# Tuning a nanobody against a bacterial cytotoxin

The surface this nanobody covers on its target, a bacterial cytotoxin, has two main parts: a helix where lysines sit beside hydrophobic side chains, and an arginine-bearing strand at the start of the chain.

Target sequence, possibly a single domain of the protein: MRMARTKLFKKDYKELPKTVQGKFKKKIVLFIGDIKHPSLRVKKMKGNTGVWEASVDMFYRFTFEIHPDHYILRRIGPHDRVLRNP

Starting nanobody: QVQLQESGGGLVQPGGSLRLSCAASGLISDDYDMSWYRQAPGKERELVATTYDDPSDTQYADSVKGRFTISRDNAKNTVSLQMNSLKPEDTAVYYCNLLEYLEDSISSYWGQGTQVTVSS

Numbering runs sequentially along each chain and follows no antibody scheme. At the start, the binder's three variable loops (CDR1, CDR2 and CDR3) and part of its framework meet the target helix from Lys25 to Gly33. CDR3 also runs along the target strand from Met1 to Arg5 and reaches Lys10.

All structures and outcomes here are computed predictions of the interface, untested by experiment. Each round makes one swap in the incumbent, the best design so far.

## Round 1: p.Ser107Tyr

Binder Ser107, in CDR3, only grazes target Met1 and Arg2. What does a large aromatic side chain do here?

Result: The swap comes out ahead in the prediction and joins the incumbent. Tyr107 rests against target Arg2, although binder Ser108 stops packing against Met1. The ring probably offers the arginine a broad surface that serine cannot.

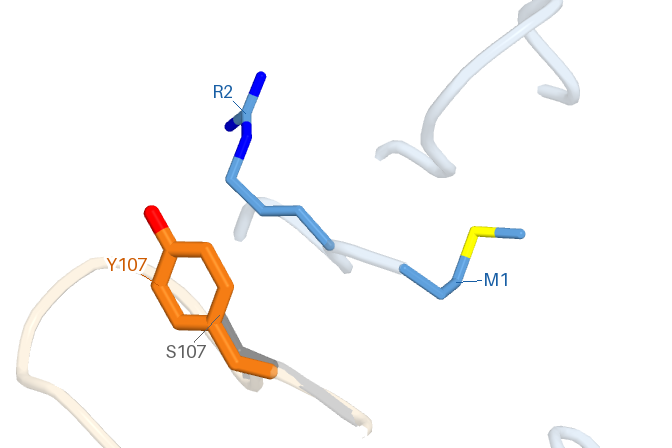
The p.Ser107Tyr swap beside target Met1 and Arg2, with the old side chain in gray, the new one in orange and target residues in blue. Only one of the repeated predictions is pictured each time, with dashes for its possible hydrogen bonds; the text counts only contacts that most of the models share.

## Round 2: p.Ser35Gln

In CDR1, binder Ser35 makes faint contact with target Val29. How does the longer glutamine fare?

Result: It comes out behind in the prediction, and serine stays. Gln35 does lie against Val29, but placing a polar amide by a hydrophobic side chain may cost more than the contact returns.

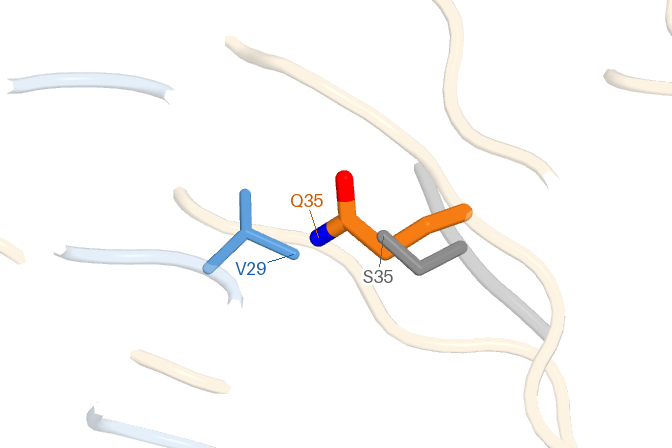
The p.Ser35Gln swap with target Val29.

## Round 3: p.Ser105Gly

Binder Ser105, in CDR3, sits against target Arg2. What follows when glycine removes its side chain?

Result: The prediction puts this variant far behind. Gly105 only brushes target Met3, Ala4 and Arg5. Binder Asp104 loses its backbone pairing with Arg5 and its salt bridge to Lys10, while new backbone hydrogen bonds link it to Arg2 and binder Glu103 to Lys10. Glycine's flexibility may let the loop settle into a poorer arrangement.

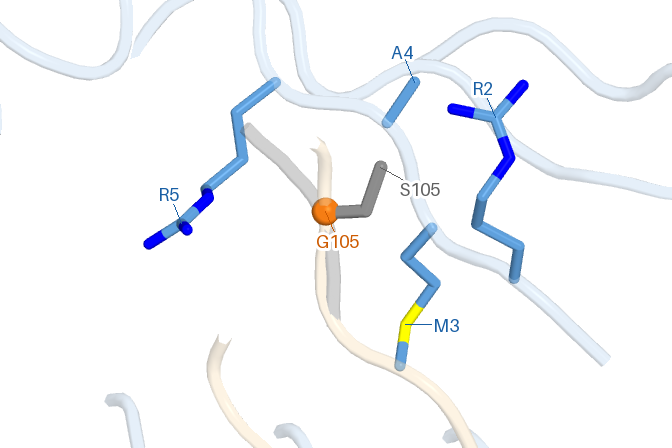
The p.Ser105Gly swap along target Arg2, Met3, Ala4 and Arg5.

## Round 4: p.Tyr52Glu

In CDR2, binder Tyr52 leans on target Lys26. How does a negative charge compare with a ring beside this lysine?

Result: Glutamate comes out far behind in the prediction. It makes only glancing contact with target Lys25 and forms no salt bridge. The ring's fit against the lysine appears to matter more than an opposite charge nearby.

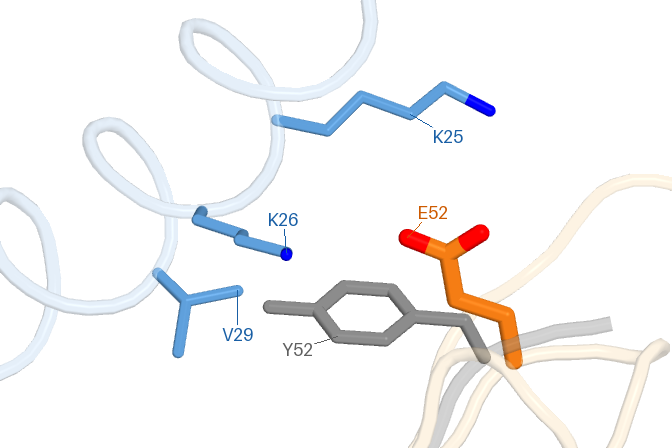
The p.Tyr52Glu swap near target Lys25, Lys26 and Val29.

## Round 5: p.Ser108Arg

Binder Ser108, in CDR3, pairs backbone to backbone with target Met1 and contacts Ile32. What happens with arginine?

Result: The variant falls far behind in the prediction. It cannot be placed reliably on the target, so its contacts are unknown. Arginine's length, or its charge near a positive surface, could be responsible.

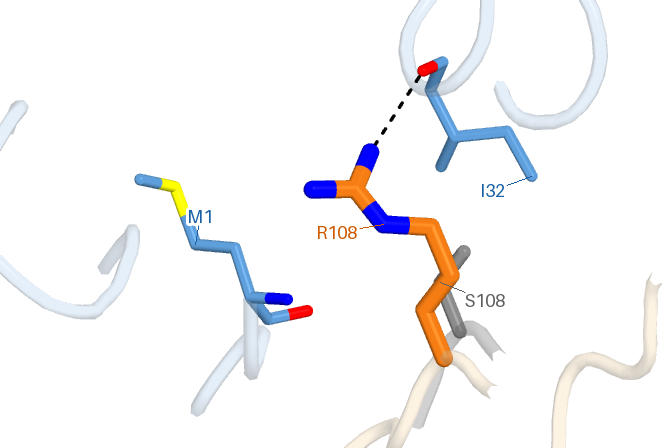
The p.Ser108Arg swap with target Met1 and Ile32.

## Round 6: p.Tyr52Ala

Binder Tyr52 still rests on target Lys26. What if alanine trims it to a methyl group?

Result: Alanine comes out behind in the prediction. It keeps no stable contact with the target, and binder Asp57 loses its salt bridge to Lys26. The ring may help hold that lysine where the aspartate can reach it.

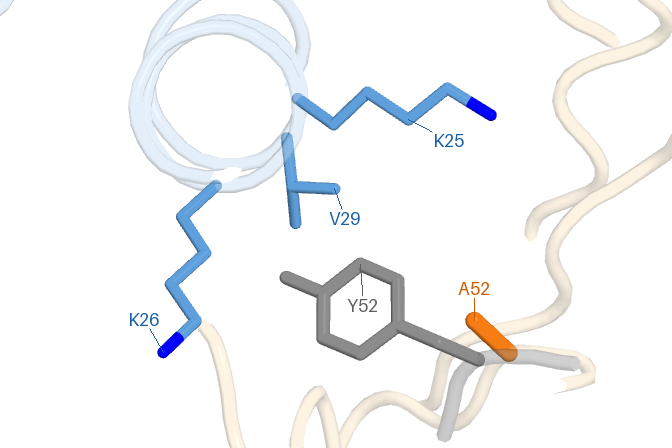
The p.Tyr52Ala swap near target Lys25, Lys26 and Val29.

## Round 7: p.Ser105Asp

Binder Ser105 lies against the positively charged target Arg2. What does aspartate make of this position?

Result: The two designs come out about level in the prediction, so serine stays. Asp105 keeps the contact and adds a salt bridge to Arg2, while binder Asp33 gains one to target Lys25. Such bridges compete with water, which may explain the lack of gain.

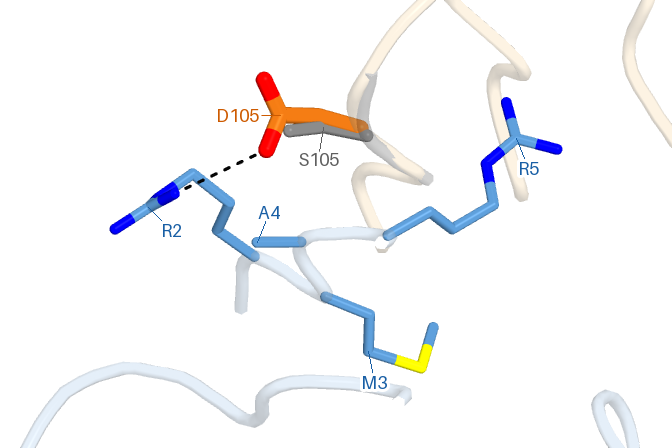
The p.Ser105Asp swap along target Arg2, Met3, Ala4 and Arg5.

## Round 8: p.Leu102Asn

In CDR3, binder Leu102 hydrogen-bonds through its backbone to target Arg5. Does a smaller, polar side chain change anything?

Result: The prediction is roughly a tie, and the incumbent stands. Asn102 keeps the bond, and the bridge from binder Asp33 to target Lys25 appears here too. A backbone contact probably asks little of the side chain.

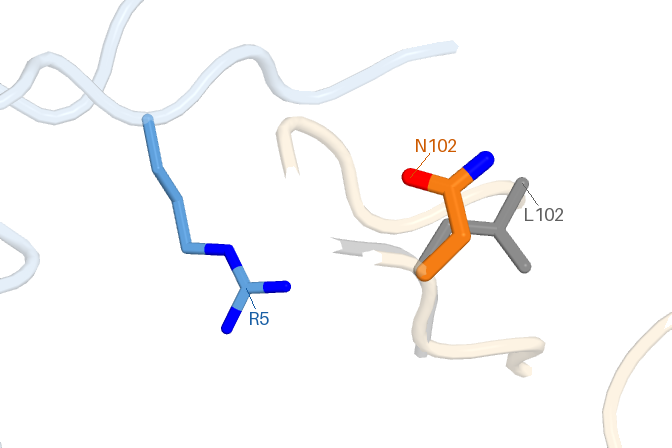
The p.Leu102Asn swap beside target Arg5.

## Round 9: p.Tyr52Lys

Lysine has a long hydrocarbon stem and a positive tip. How does it do in place of binder Tyr52, against target Lys26?

Result: It comes out behind in the prediction. Binder Lys52 merely skims target Lys25, and binder Asp57 again loses its bridge to Lys26. Repulsion may contribute, but glutamate and alanine also trail, which points to the missing ring.

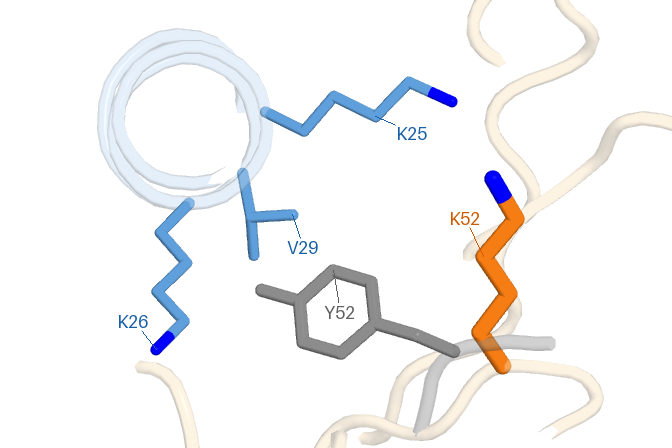
The p.Tyr52Lys swap near target Lys25, Lys26 and Val29.

## Round 10: p.Ser108Val

Binder Ser108 bonds to the backbone of target Met1 and touches Ile32. How does a compact hydrophobic residue compare?

Result: Valine finishes about even in the prediction and is not kept. It preserves both contacts and also nestles against Met1. Binder Ser105 gains a hydrogen bond to target Arg2, while binder Leu99 loses contact with Val29. Set beside arginine, this suggests a site that accepts small, uncharged residues.

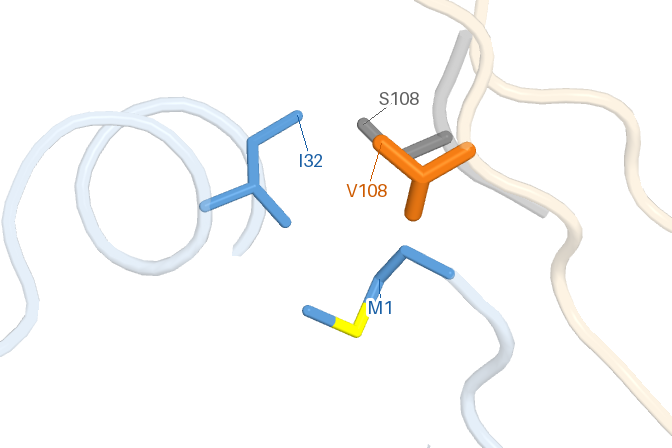
The p.Ser108Val swap with target Met1 and Ile32.

## Round 11: p.Tyr52Thr

Threonine carries a hydroxyl on a short, branched side chain. What happens when it replaces binder Tyr52 beside target Lys26?

Result: In the prediction, threonine lands far behind. It has no lasting target contact, and the bridge from binder Asp57 to Lys26 disappears. A hydroxyl without the ring's reach and surface seems insufficient.

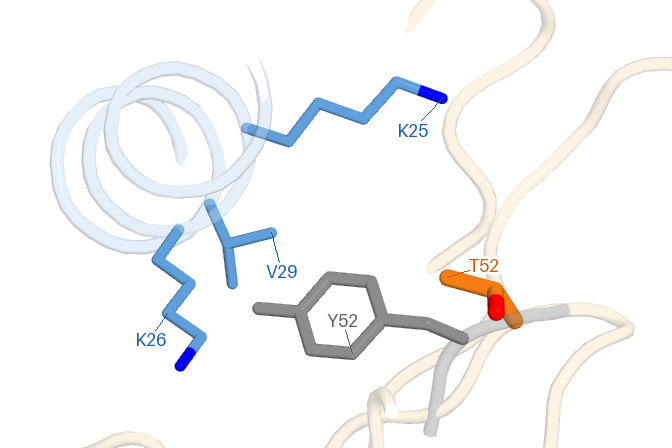
The p.Tyr52Thr swap near target Lys25, Lys26 and Val29.

## Round 12: p.Ser35Glu

Binder Ser35 just reaches target Val29, on a helix that also carries lysines. What does glutamate do here?

Result: It comes out far behind in the prediction, with no dependable binding arrangement to inspect. A larger, charged group may be hard to bury beside a valine.

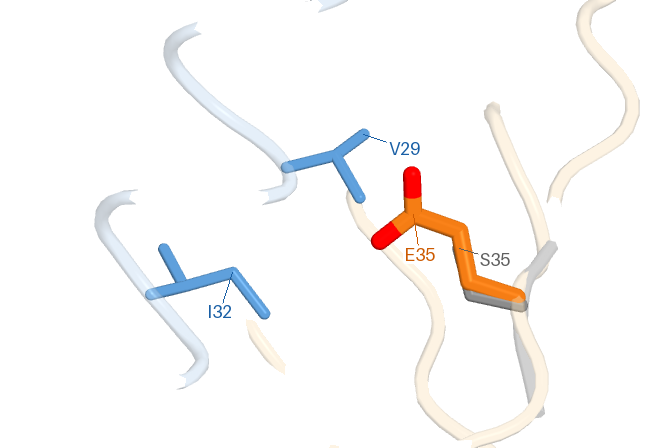
The p.Ser35Glu variant laid onto the earlier design's pose, with target Val29 and Ile32.

## Round 13: p.Tyr101Phe

Binder Tyr101, in CDR3, lies against target Lys25. What is the effect of removing only its hydroxyl?

Result: The swap comes out far behind in the prediction. Phe101 still lies against Lys25, so the contacts do not explain the loss. Even a conservative swap can have a large predicted effect.

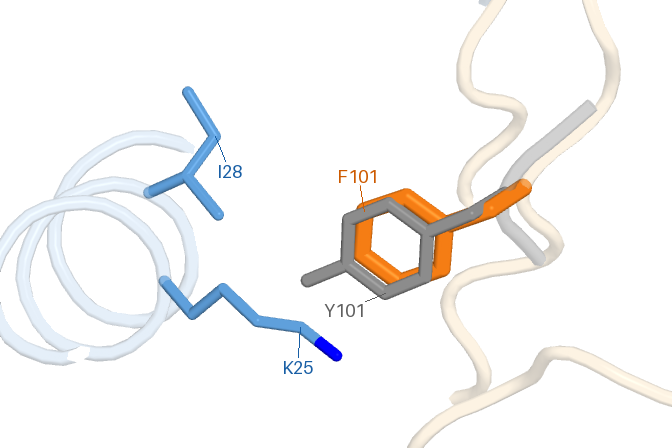
The p.Tyr101Phe swap with target Lys25 and Ile28.

## Round 14: p.Asp53Ser

Binder Asp53, in CDR2, makes no consistent contact with the target. Does a small, neutral serine make a difference?

Result: Serine comes out ahead in the prediction, and this variant becomes the incumbent. Ser53 has no regular target contact either, but binder Asp33 gains a salt bridge to target Lys25, and the backbone of binder Asp54 hydrogen-bonds to the same lysine. Removing a charge among several aspartates may let the loop settle. The Asp33 bridge alone is an unlikely explanation, since it also appears in tied rounds.

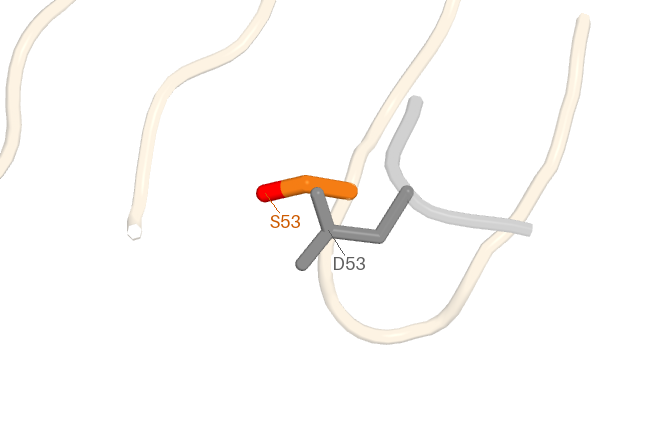
The p.Asp53Ser swap, with no target residue close enough to be drawn.

## Round 15: p.Ser35Lys

Binder Ser35 is in light contact with target Val29. How does a long, positive side chain fare?

Result: Lysine ends far behind the new incumbent in the prediction, although it presses against Val29. Neutral, negative and positive replacements all trail serine, suggesting little room for long polar side chains and an extra cost for charge.

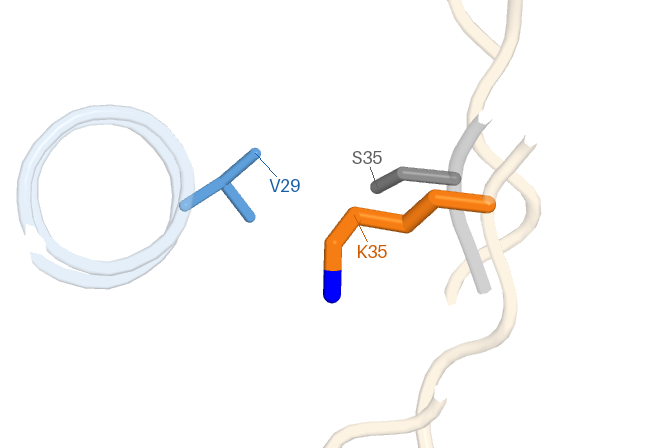
The p.Ser35Lys swap with target Val29.

## Round 16: p.Ile106Glu

In CDR3, binder Ile106 pairs with the backbone of target Met3 and rests against Met3 and Arg5. What comes of offering that arginine a glutamate?

Result: The prediction places the swap far behind. Glu106 keeps the backbone pairing and forms a salt bridge with Arg5, but no longer packs against Met3. Binder Leu99, Leu102 and Glu103 lose their links to target Val29, Arg5 and Lys10, respectively. Isoleucine's hydrophobic fit probably anchors much of the loop.

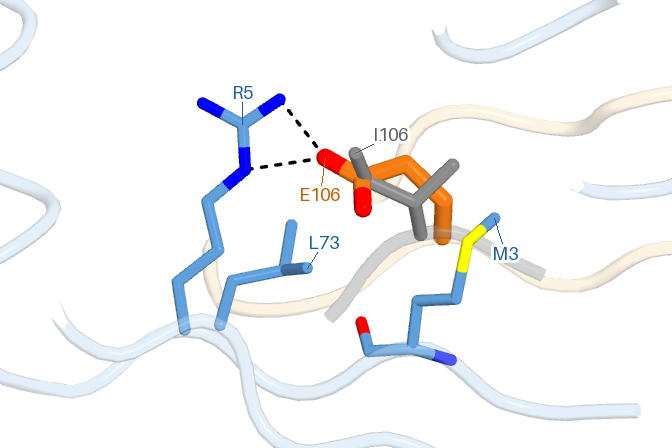
The p.Ile106Glu swap among target Met3, Arg5 and Leu73.

## Round 17: p.Thr50Leu

Binder Thr50, in CDR2, scarcely meets target Val29. What does a larger hydrophobic side chain bring?

Result: Leucine comes out far behind in the prediction. It contacts target Lys26 and Val29, and binder Glu103 gains a backbone hydrogen bond to Lys10. In the binder's framework, however, Leu47 loses target Val29, Trp110 loses Gly33, and Tyr37 trades packing at Gly33 for Val29. The added bulk may unseat the framework from the helix.

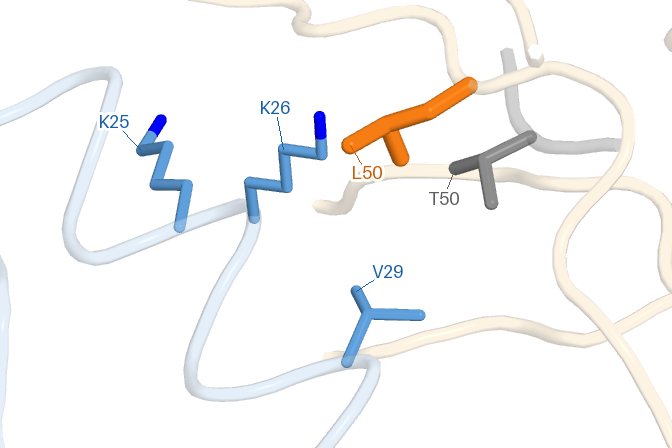
The p.Thr50Leu swap near target Lys25, Lys26 and Val29.

## Round 18: p.Leu102Gln

Binder Leu102 holds target Arg5 through a backbone hydrogen bond. How does glutamine compare?

Result: It comes out about level in the prediction, and leucine stays. The bond persists, as with asparagine, supporting the idea that this position works mainly through its backbone.

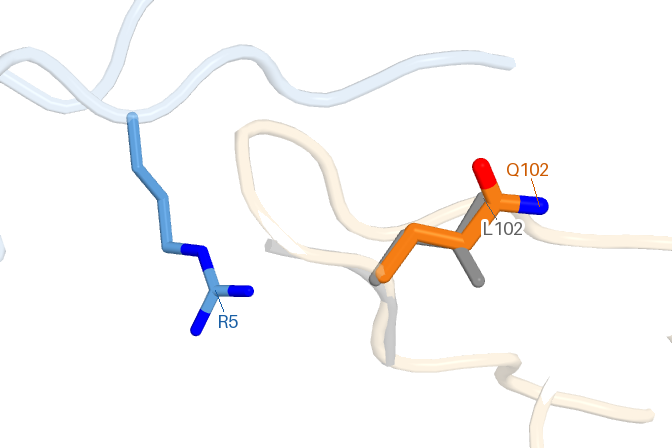
The p.Leu102Gln swap beside target Arg5.

## Round 19: p.Leu99Tyr

Binder Leu99, in CDR3, fits against target Val29 and Ile32. What happens with a hydroxyl-bearing ring in its place?

Result: Tyrosine comes out far behind in the prediction. It keeps both contacts, reaches target Ile28 and hydrogen-bonds to the backbone of Val29. Yet binder Tyr37, Ile106 and Trp110 lose their packing against target Gly33, Met3 and Ile32, respectively. The ring probably gains its contacts by crowding its neighbors.

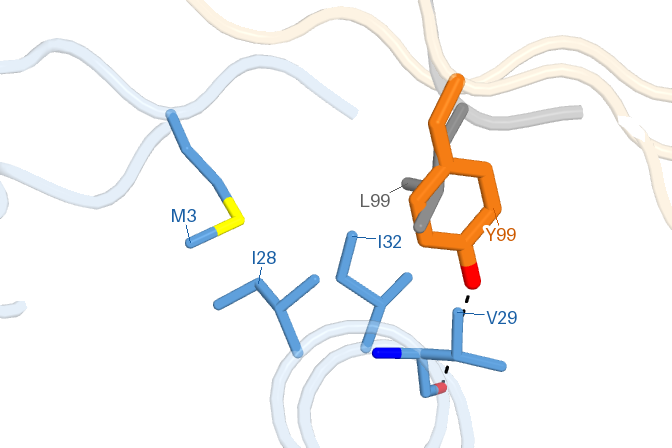
The p.Leu99Tyr swap among target Met3, Ile28, Val29 and Ile32.

## The final design

The best design carries p.Ser107Tyr and p.Asp53Ser. It comes out far ahead of the starting nanobody in the prediction, and its interface is modelled with confidence.

Final sequence: QVQLQESGGGLVQPGGSLRLSCAASGLISDDYDMSWYRQAPGKERELVATTYSDPSDTQYADSVKGRFTISRDNAKNTVSLQMNSLKPEDTAVYYCNLLEYLEDSIYSYWGQGTQVTVSS

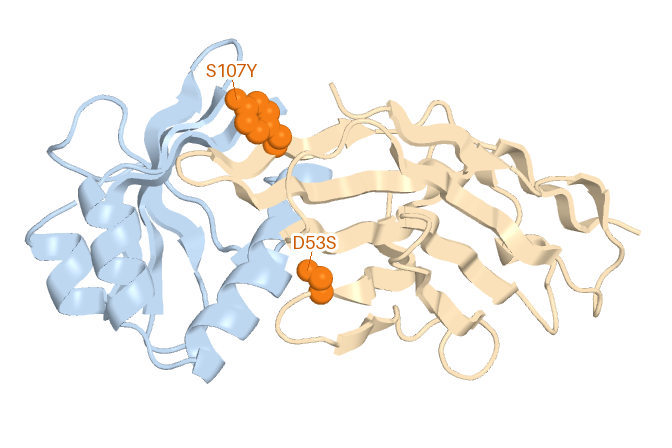
The whole final complex, with the target in pale blue, the binder in pale orange, and binder Ser53 and Tyr107 as orange spheres.

## What this target wants from a binder

Along the target strand, the predictions favor a CDR3 that pairs backbone to backbone, with binder Asp104, Ile106 and Ser108 facing target Arg5, Met3 and Met1. They prefer hydrophobic isoleucine at 106 and tyrosine at 107, against target Arg2, while binder Glu103 and Asp104 bridge to Lys10. Binder position 102 tolerates polar amides, 105 takes serine or aspartate, and 108 takes serine or valine.

On the helix, the predictions favor binder tyrosines at 52 and 101 against target Lys25 and Lys26. Binder Asp31, Asp33 and Asp57 supply the salt bridges, while neutral serine is preferred at 53. Around target Val29, Ile32 and Gly33, binder Tyr37, Leu47, Leu99 and Trp110 form a hydrophobic cover that does best with small residues at 35 and 50.

The swaps to avoid, as predicted, are long polar residues at binder position 35, extra bulk at 50 or 99, loss of tyrosine at 52 or 101, glycine at 105, glutamate at 106 and arginine at 108. Although this surface is positively charged, no added acidic residue comes out ahead, and a new contact is best judged alongside the contacts it displaces.